# Nanobody design against ribosomal protein bS20

The target is bS20, a protein of the small ribosomal subunit, here from the Bacteroidota/Chlorobiota group. The binding site is mostly helical, mixing basic and polar side chains with hydrophobic ones. The binder is a 125-residue nanobody that meets it mainly through its CDR3 loop.

Target sequence: MPQHVSAEKRVRQTARRRARNRFNKVMMRNALKAVNTAATKDELAENIRQATRILDRLATKGLIHKNFAANRKSKMAHKLAAMAA

Starting nanobody: QVQLVESGGGLVQAGGSLRLSCAASGRTLSRYSVGWFRQAPGKEREFVAAINWSGGSTYYADSVKGRFTISRDNAKNTVYLQMNSLKPEDTAVYYCAATDLKNVPAIDDEFYDYWGQGTQVTVSS

Structure prediction before any mutation:
């Protein structure tokens, strides 16, 4: 059994990491939602830029699979291309 | 390039207040989210507070909720951190940072591209 103080410190560090990871996934989901609800091409392009930055970073951190990030980026690119100027 | 300069740090008694400022030059902050981070000697840099481009979305670390308030004045190109009820454990170098993820404040320092040089806050008991 680990010492009481060491176990408490490890629990706090794990909880902070899990909270950070949950925050980052919520941030990603909100960015993707903003892409889906964009009303103009300029808004869509800006929202795609932000979502892409988040997807790439989270894939690098291993929080999401790189194939998921690539698939979402591809879908967003098609949406932008399909939207009239 | 946006350049960030923090000010307002200093020595204060426990229970006191300070207001930090983060002034930007080179570019306007109106297209950026801004975060405050702090680092005490021998410790990892930790998130304190963040605010999106408009001020409509803010987030605080649990350790500062109810005591610190982040705000921005885009006309003055400045972000503020009002720190009340200061404790010795708030002693650190405070950094402001900016990210072009303007709509959603990030809590991970890896999302911030531009950093100030820091301002020392020392809280004595």
């Amino acid at each position: 059994m680990p010492q009481h103080v060491s176990a408490e410190k490890r629990v706090r560090q794990t909880a902070r990491r899990r909270a950070r990871n949950r925050f980052n996934k919520v941030m990603m989901r909100n960015a993707l939602k903003a892409v889906n609800t964009a009303a103009t091409k300029d808004e869509l392009a800006e929202n795609i830029r932000q979502a892409t930055r988040i997807l790439d970073r989270l894939a690098t951190k291993g929080l999401i699979h790189k194939n998921f990030a690539a698939n979402r980026k591809s879908k967003m690119a098609h949406k932008l291309a399909a939207m009239a100027a | 390039q946006v350049q960030l300069v923090e000010s307002g740090g200093g020595l204060v008694q426990a229970g006191g207040s300070l207001r930090l400022s983060c002034a930007a030059s080179g570019r306007t902050l109106s297209r950026y989210s801004v975060g405050w981070f702090r680092q005490a000697p021998g410790k990892e840099r930790e998130f304190v507070a963040a605010i999106n481009w408009s001020g409509g979305s803010t987030y605080y670390a649990d350790s500062v909720k109810g005591r610190f308030t982040i705000s921005r004045d885009n006309a003055k190109n400045t972000v503020y951190l009002q720190m009340n009820s200061l404790k010795p454990e708030d002693t650190a170098v405070y950094y402001c940072a900016a990210t072009d993820l303007k709509n959603v404040p990030a809590i991970d320092d890896e999302f911030y591209d531009y950093w100030g040089q820091g301002t020392q806050v020392t809280v004595s008991s």

Numbering runs sequentially along each chain, without an antibody scheme. Mutations are always in the binder, and in CDR3 unless noted. Every structure and effect described here comes from a computational prediction, and none is measured.

## 1. Pro105Met and Asp113Gln

With Pro105Met and Asp113Gln, the predicted interaction is about the same as for the starting design. Methionine, like proline, only grazes target Phe23. Gln113 gives up the salt bridge to target Arg53, and binder Asp100 stops packing against target Arg49. The contacts do not explain why these losses are tolerated. The starting design stays.

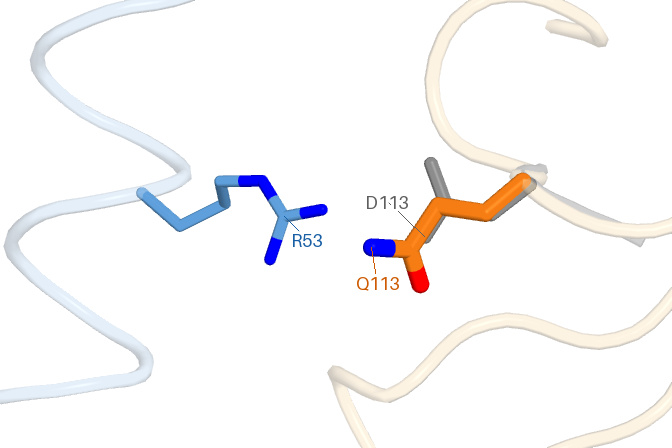
Asp113Gln beside target Arg53, with the old side chain gray, the new one orange and target residues blue. Throughout, dashed lines are the polar contacts of just the one model drawn; the text counts only contacts that most of the models share.

## 2. Glu110Phe

Glu110Phe is predicted to enhance binding. The glutamate forms a salt bridge with target Lys61, whereas phenylalanine packs against target Arg57, Leu58, Lys61 and Leu63, keeping the backbone hydrogen bond to Arg57. Arginine and lysine have long hydrocarbon stems, which together with the leucines can offer a ring a nonpolar surface. This packing apparently outweighs the lost bridge and two backbone hydrogen bonds lost elsewhere. The variant becomes the best design so far.

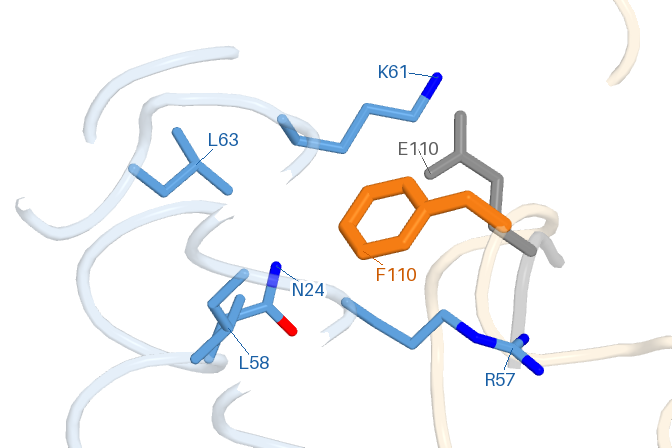
Glu110Phe with target Asn24, Arg57, Leu58, Lys61 and Leu63.

## 3. Asp108Glu

For Asp108Glu, modelled target engagement is comparable to the best design so far. Both acids form a salt bridge with target Arg20 and a hydrogen bond with target Asn24, while packing shifts from Arg20 to Asn24. The site seems to accept either length of side chain. Asp108 stays.

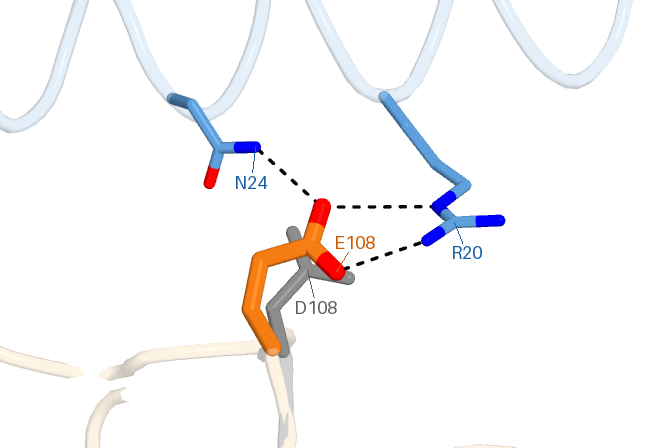
Asp108Glu with target Arg20 and Asn24.

## 4. Pro105Ile

The Pro105Ile variant gains predicted affinity. Proline only brushes target Phe23 and Met27, but isoleucine packs against Phe23, and neighbouring binder Val104 gains contact with target Ile54. The branched hydrophobic side chain may suit this patch, and replacing proline may also let the loop settle differently. Ile105 is carried forward.

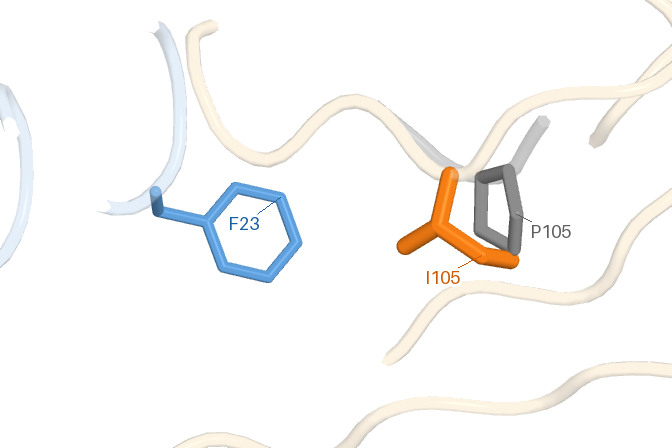
Pro105Ile beside target Phe23.

## 5. Lys102Gly

According to the model, Lys102Gly leaves binding essentially unaffected. In the best design so far, lysine makes only glancing contact with target Glu46 and Gln50, and glycine still skims Gln50. The side chain probably contributes little. The mutation is not kept.

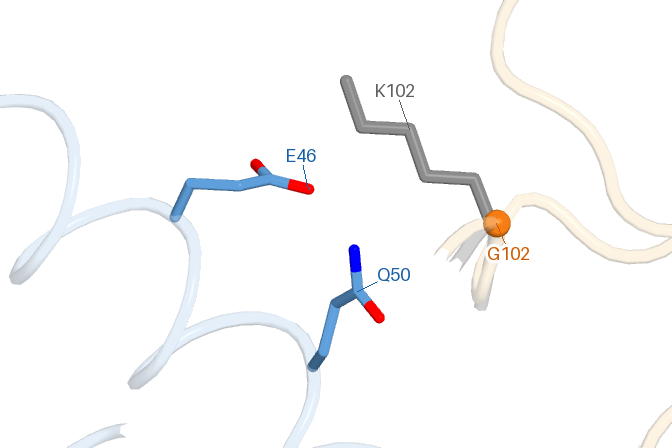
Lys102Gly with target Glu46 and Gln50.

## 6. Tyr59His and Asp113Ser

Introduced together, Tyr59His in CDR2 and Asp113Ser loosen predicted binding. Histidine packs against target Phe23 as tyrosine does, but serine loses the salt bridges that Asp113 now makes with target Arg53 and Arg57. Binder Asp100 also loses its bridge to target Arg49, and Ile105 its packing on Phe23. Lost charge pairing is a plausible cause, although variant 1 tolerates a neutral residue at 113 and His59 may share responsibility. Neither mutation is kept.

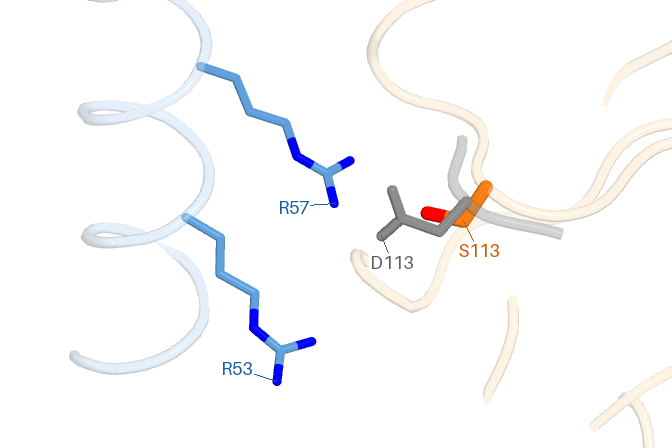
Asp113Ser with target Arg53 and Arg57.

## 7. Lys102His and Asp108Leu

With Lys102His and Asp108Leu, interaction is predicted to be strongly disfavoured. Histidine adds packing on target Glu46 and a hydrogen bond to target Gln50. Leucine lies against target Arg20 and Asn24 but cannot make aspartate's salt bridge or hydrogen bond. A nonpolar group between these polar partners is the likelier problem, though the mutations are not separated. Both are dropped.

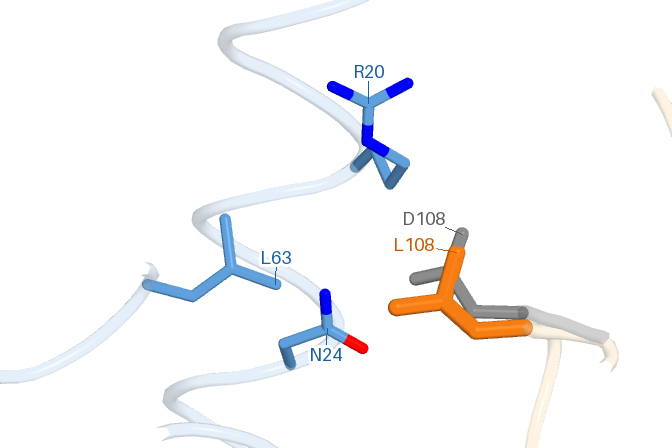
Asp108Leu with target Arg20, Asn24 and Leu63.

## 8. Asp108Lys

Asp108Lys is predicted to reduce binding sharply. The salt bridge to target Arg20 and the hydrogen bond to target Asn24 disappear, and a positive charge now sits close to the arginine. Attraction presumably turns into repulsion. Asp108 stays.

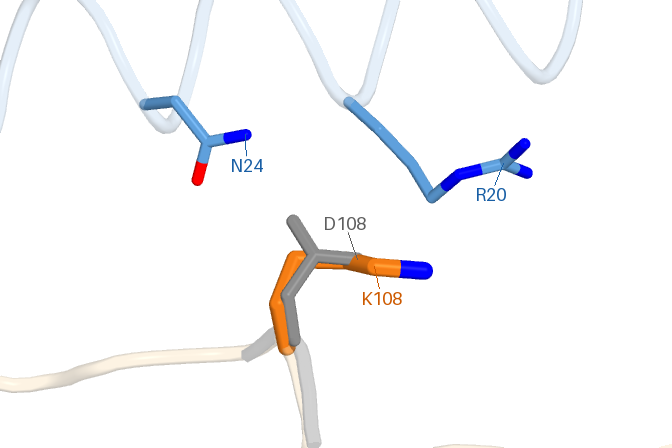
Asp108Lys with target Arg20 and Asn24.

## 9. Ile105Val

With Ile105Val, computed engagement is on a par with the best design so far. Valine, one carbon smaller, makes only light contact with target Phe23 and Met27, and binder Val104 loses its packing on target Ile54. These are the contacts gained in variant 4, so they are unlikely to explain that gain by themselves. The branching shared by valine and isoleucine may matter more. Ile105 stays.

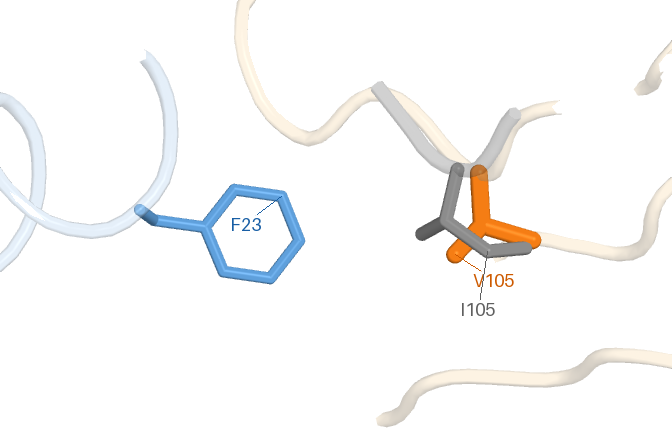
Ile105Val beside target Phe23.

## 10. Asp108Gln

The Asp108Gln variant loses predicted affinity. Glutamine keeps the packing on target Arg20 and the hydrogen bond to target Asn24 but forms no salt bridge. Added contact between binder Phe110 and target Leu63 does not compensate. Since the similarly sized glutamate is tolerated, the negative charge appears to be what counts. The mutation is dropped.

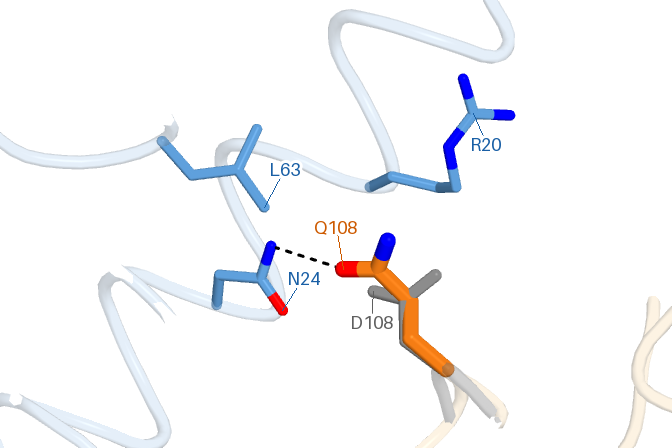
Asp108Gln with target Arg20, Asn24 and Leu63.

## 11. Phe110Ile and Phe111Tyr

In the model, Phe110Ile with Phe111Tyr greatly decreases binding. Ile110 still touches target Arg57 and Lys61 but loses Leu58 and the backbone hydrogen bond to Arg57. Tyr111 picks up such a bond, stays on target Met27 and Ile54, and hydrogen-bonds to target Asn24, but it too loses Leu58. Binder Asp108 loses its salt bridge, and Val104 and Ile105 lose packing, although Ala106 gains some on Met27. The pair seems to unsettle much of the loop, and neither mutation is kept.

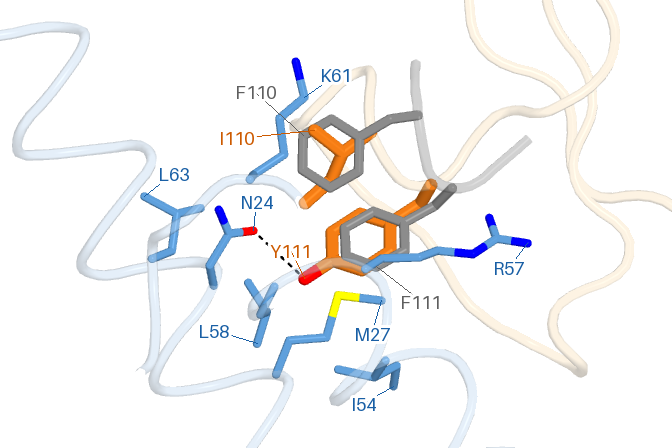
Phe110Ile and Phe111Tyr with target Asn24, Met27, Ile54, Arg57, Leu58, Lys61 and Leu63.

## 12. Asp100Asn and Asp108Gln

Built into the best design so far, Asp100Asn and Asp108Gln weaken predicted binding. Asn100 exchanges salt bridges to target Arg49 and Arg53, and a backbone hydrogen bond to Arg49, for a backbone hydrogen bond to target Gln50. Gln108 again lacks the bridge to target Arg20. Because Asp108Gln is unfavourable alone, the cost of Asp100Asn remains unclear. Both aspartates stay.

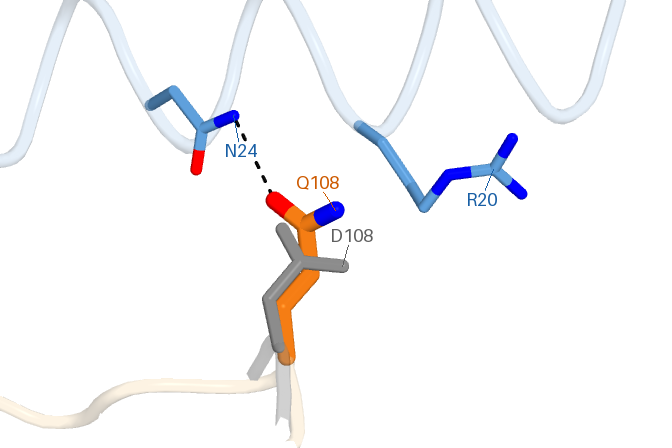
Asp108Gln with target Arg20 and Asn24.

## 13. Val104Tyr and Asp108Glu

With Val104Tyr and Asp108Glu, the predicted interaction is more favourable. Valine touches target Met27 and Ile54, while the larger tyrosine also reaches target Asn30, Ala31 and Gln50. Glu108 preserves the bonds to target Arg20 and Asn24. Binder Asn103 gains a hydrogen bond to Gln50, and Phe110 packs on target Leu63. Asp108Glu alone makes little difference in variant 3, so the ring's wider coverage probably drives the gain. Both mutations are carried forward.

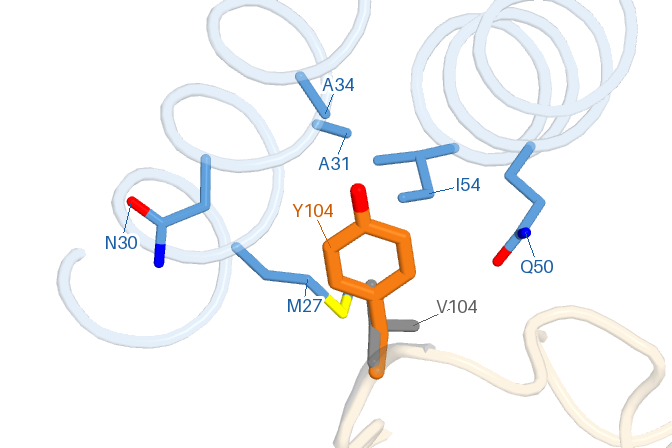
Val104Tyr with target Met27, Asn30, Ala31, Ala34, Gln50 and Ile54.

## 14. Tyr104Val and Ile105Tyr

Tyr104Val with Ile105Tyr is predicted to reduce binding substantially. Val104 retains only the contact with target Met27, and Tyr105 merely skims target Phe23 and Met27. Binder Asn103 also loses its hydrogen bonds to target Gln50. A ring at 105 apparently cannot replace one at 104, and may carry a cost of its own. Both mutations are dropped.

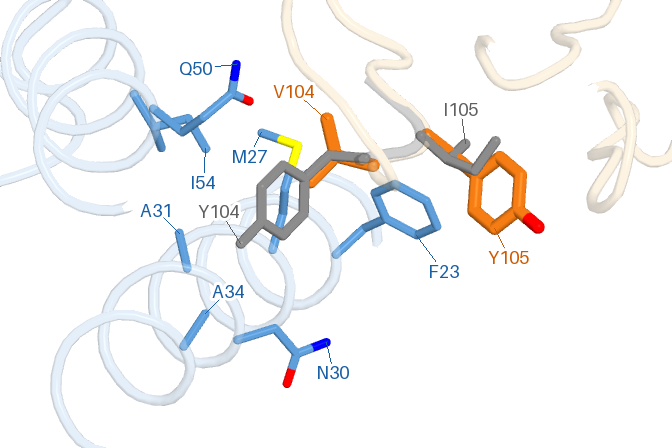
Tyr104Val and Ile105Tyr with target Phe23, Met27, Asn30, Ala31, Ala34, Gln50 and Ile54.

## 15. Ile107Leu

For Ile107Leu, modelled engagement matches the best design so far. Both isomers pack against target Arg20 and Phe23, suggesting that exact shape matters little here. Ile107 stays.

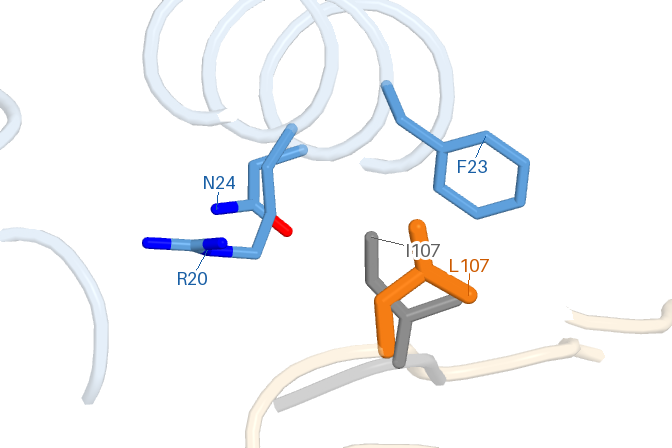
Ile107Leu with target Arg20, Phe23 and Asn24.

## 16. Asp100Ser and Phe111Tyr

The variant with Asp100Ser and Phe111Tyr loses predicted affinity. Serine gives up the salt bridges to target Arg49 and Arg53, while Tyr111 keeps phenylalanine's packing on target Met27, Ile54, Arg57 and Leu58. Binder Asn103 and Tyr104 also lose some contacts. The missing charge is the more visible explanation, but a penalty for tyrosine's hydroxyl cannot be excluded. Neither mutation is kept.

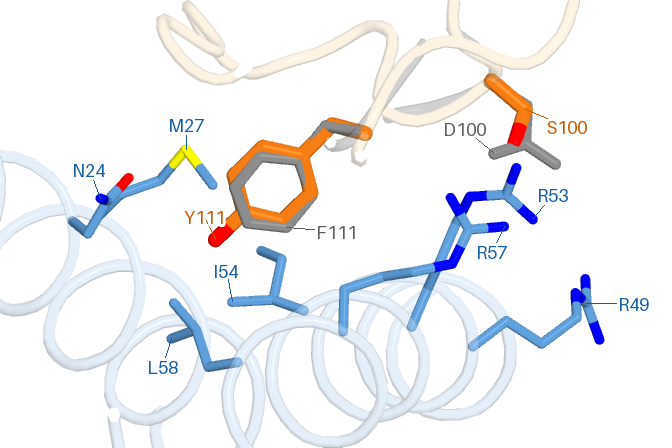
Asp100Ser and Phe111Tyr with target Asn24, Met27, Arg49, Arg53, Ile54, Arg57 and Leu58.

## The best design overall

Variant 13 is the best overall, carrying Val104Tyr, Pro105Ile, Asp108Glu and Glu110Phe. It is predicted to bind far better than the starting nanobody, and its interface is modelled with confidence.

Final nanobody: QVQLVESGGGLVQAGGSLRLSCAASGRTLSRYSVGWFRQAPGKEREFVAAINWSGGSTYYADSVKGRFTISRDNAKNTVYLQMNSLKPEDTAVYYCAATDLKNYIAIEDFFYDYWGQGTQVTVSS

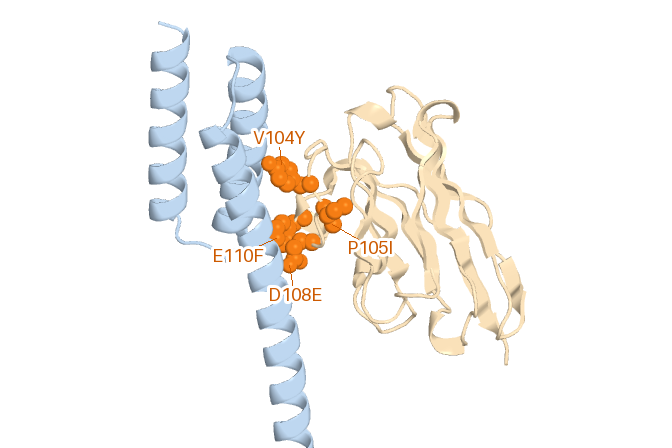
The final complex, with the target pale blue, the binder pale orange and side chains that differ from the start as orange spheres.

## What this target wants from a binder

The predictions favour broad hydrophobic packing combined with well-placed acids. Binder Phe110 covers the target's Arg57, Leu58, Lys61 and Leu63, while Tyr104, Leu101 and Phe111 gather around target Ile54. Near target Phe23, isoleucine or valine suits position 105, and isoleucine or leucine suits 107. Position 102 appears to need no side chain.

The clearest charge preference is for aspartate or glutamate at 108, facing target Arg20 and Asn24. Binder Asp100 and Asp113 pair with the target's Arg49, Arg53 and Arg57 and seem worth keeping, although neither is tested alone.

The predictions argue against a neutral or, especially, positive residue at 108, and against shrinking the rings at 104 and 110. Tyrosine at 105 or 111 also warrants caution, though each appears only alongside another mutation.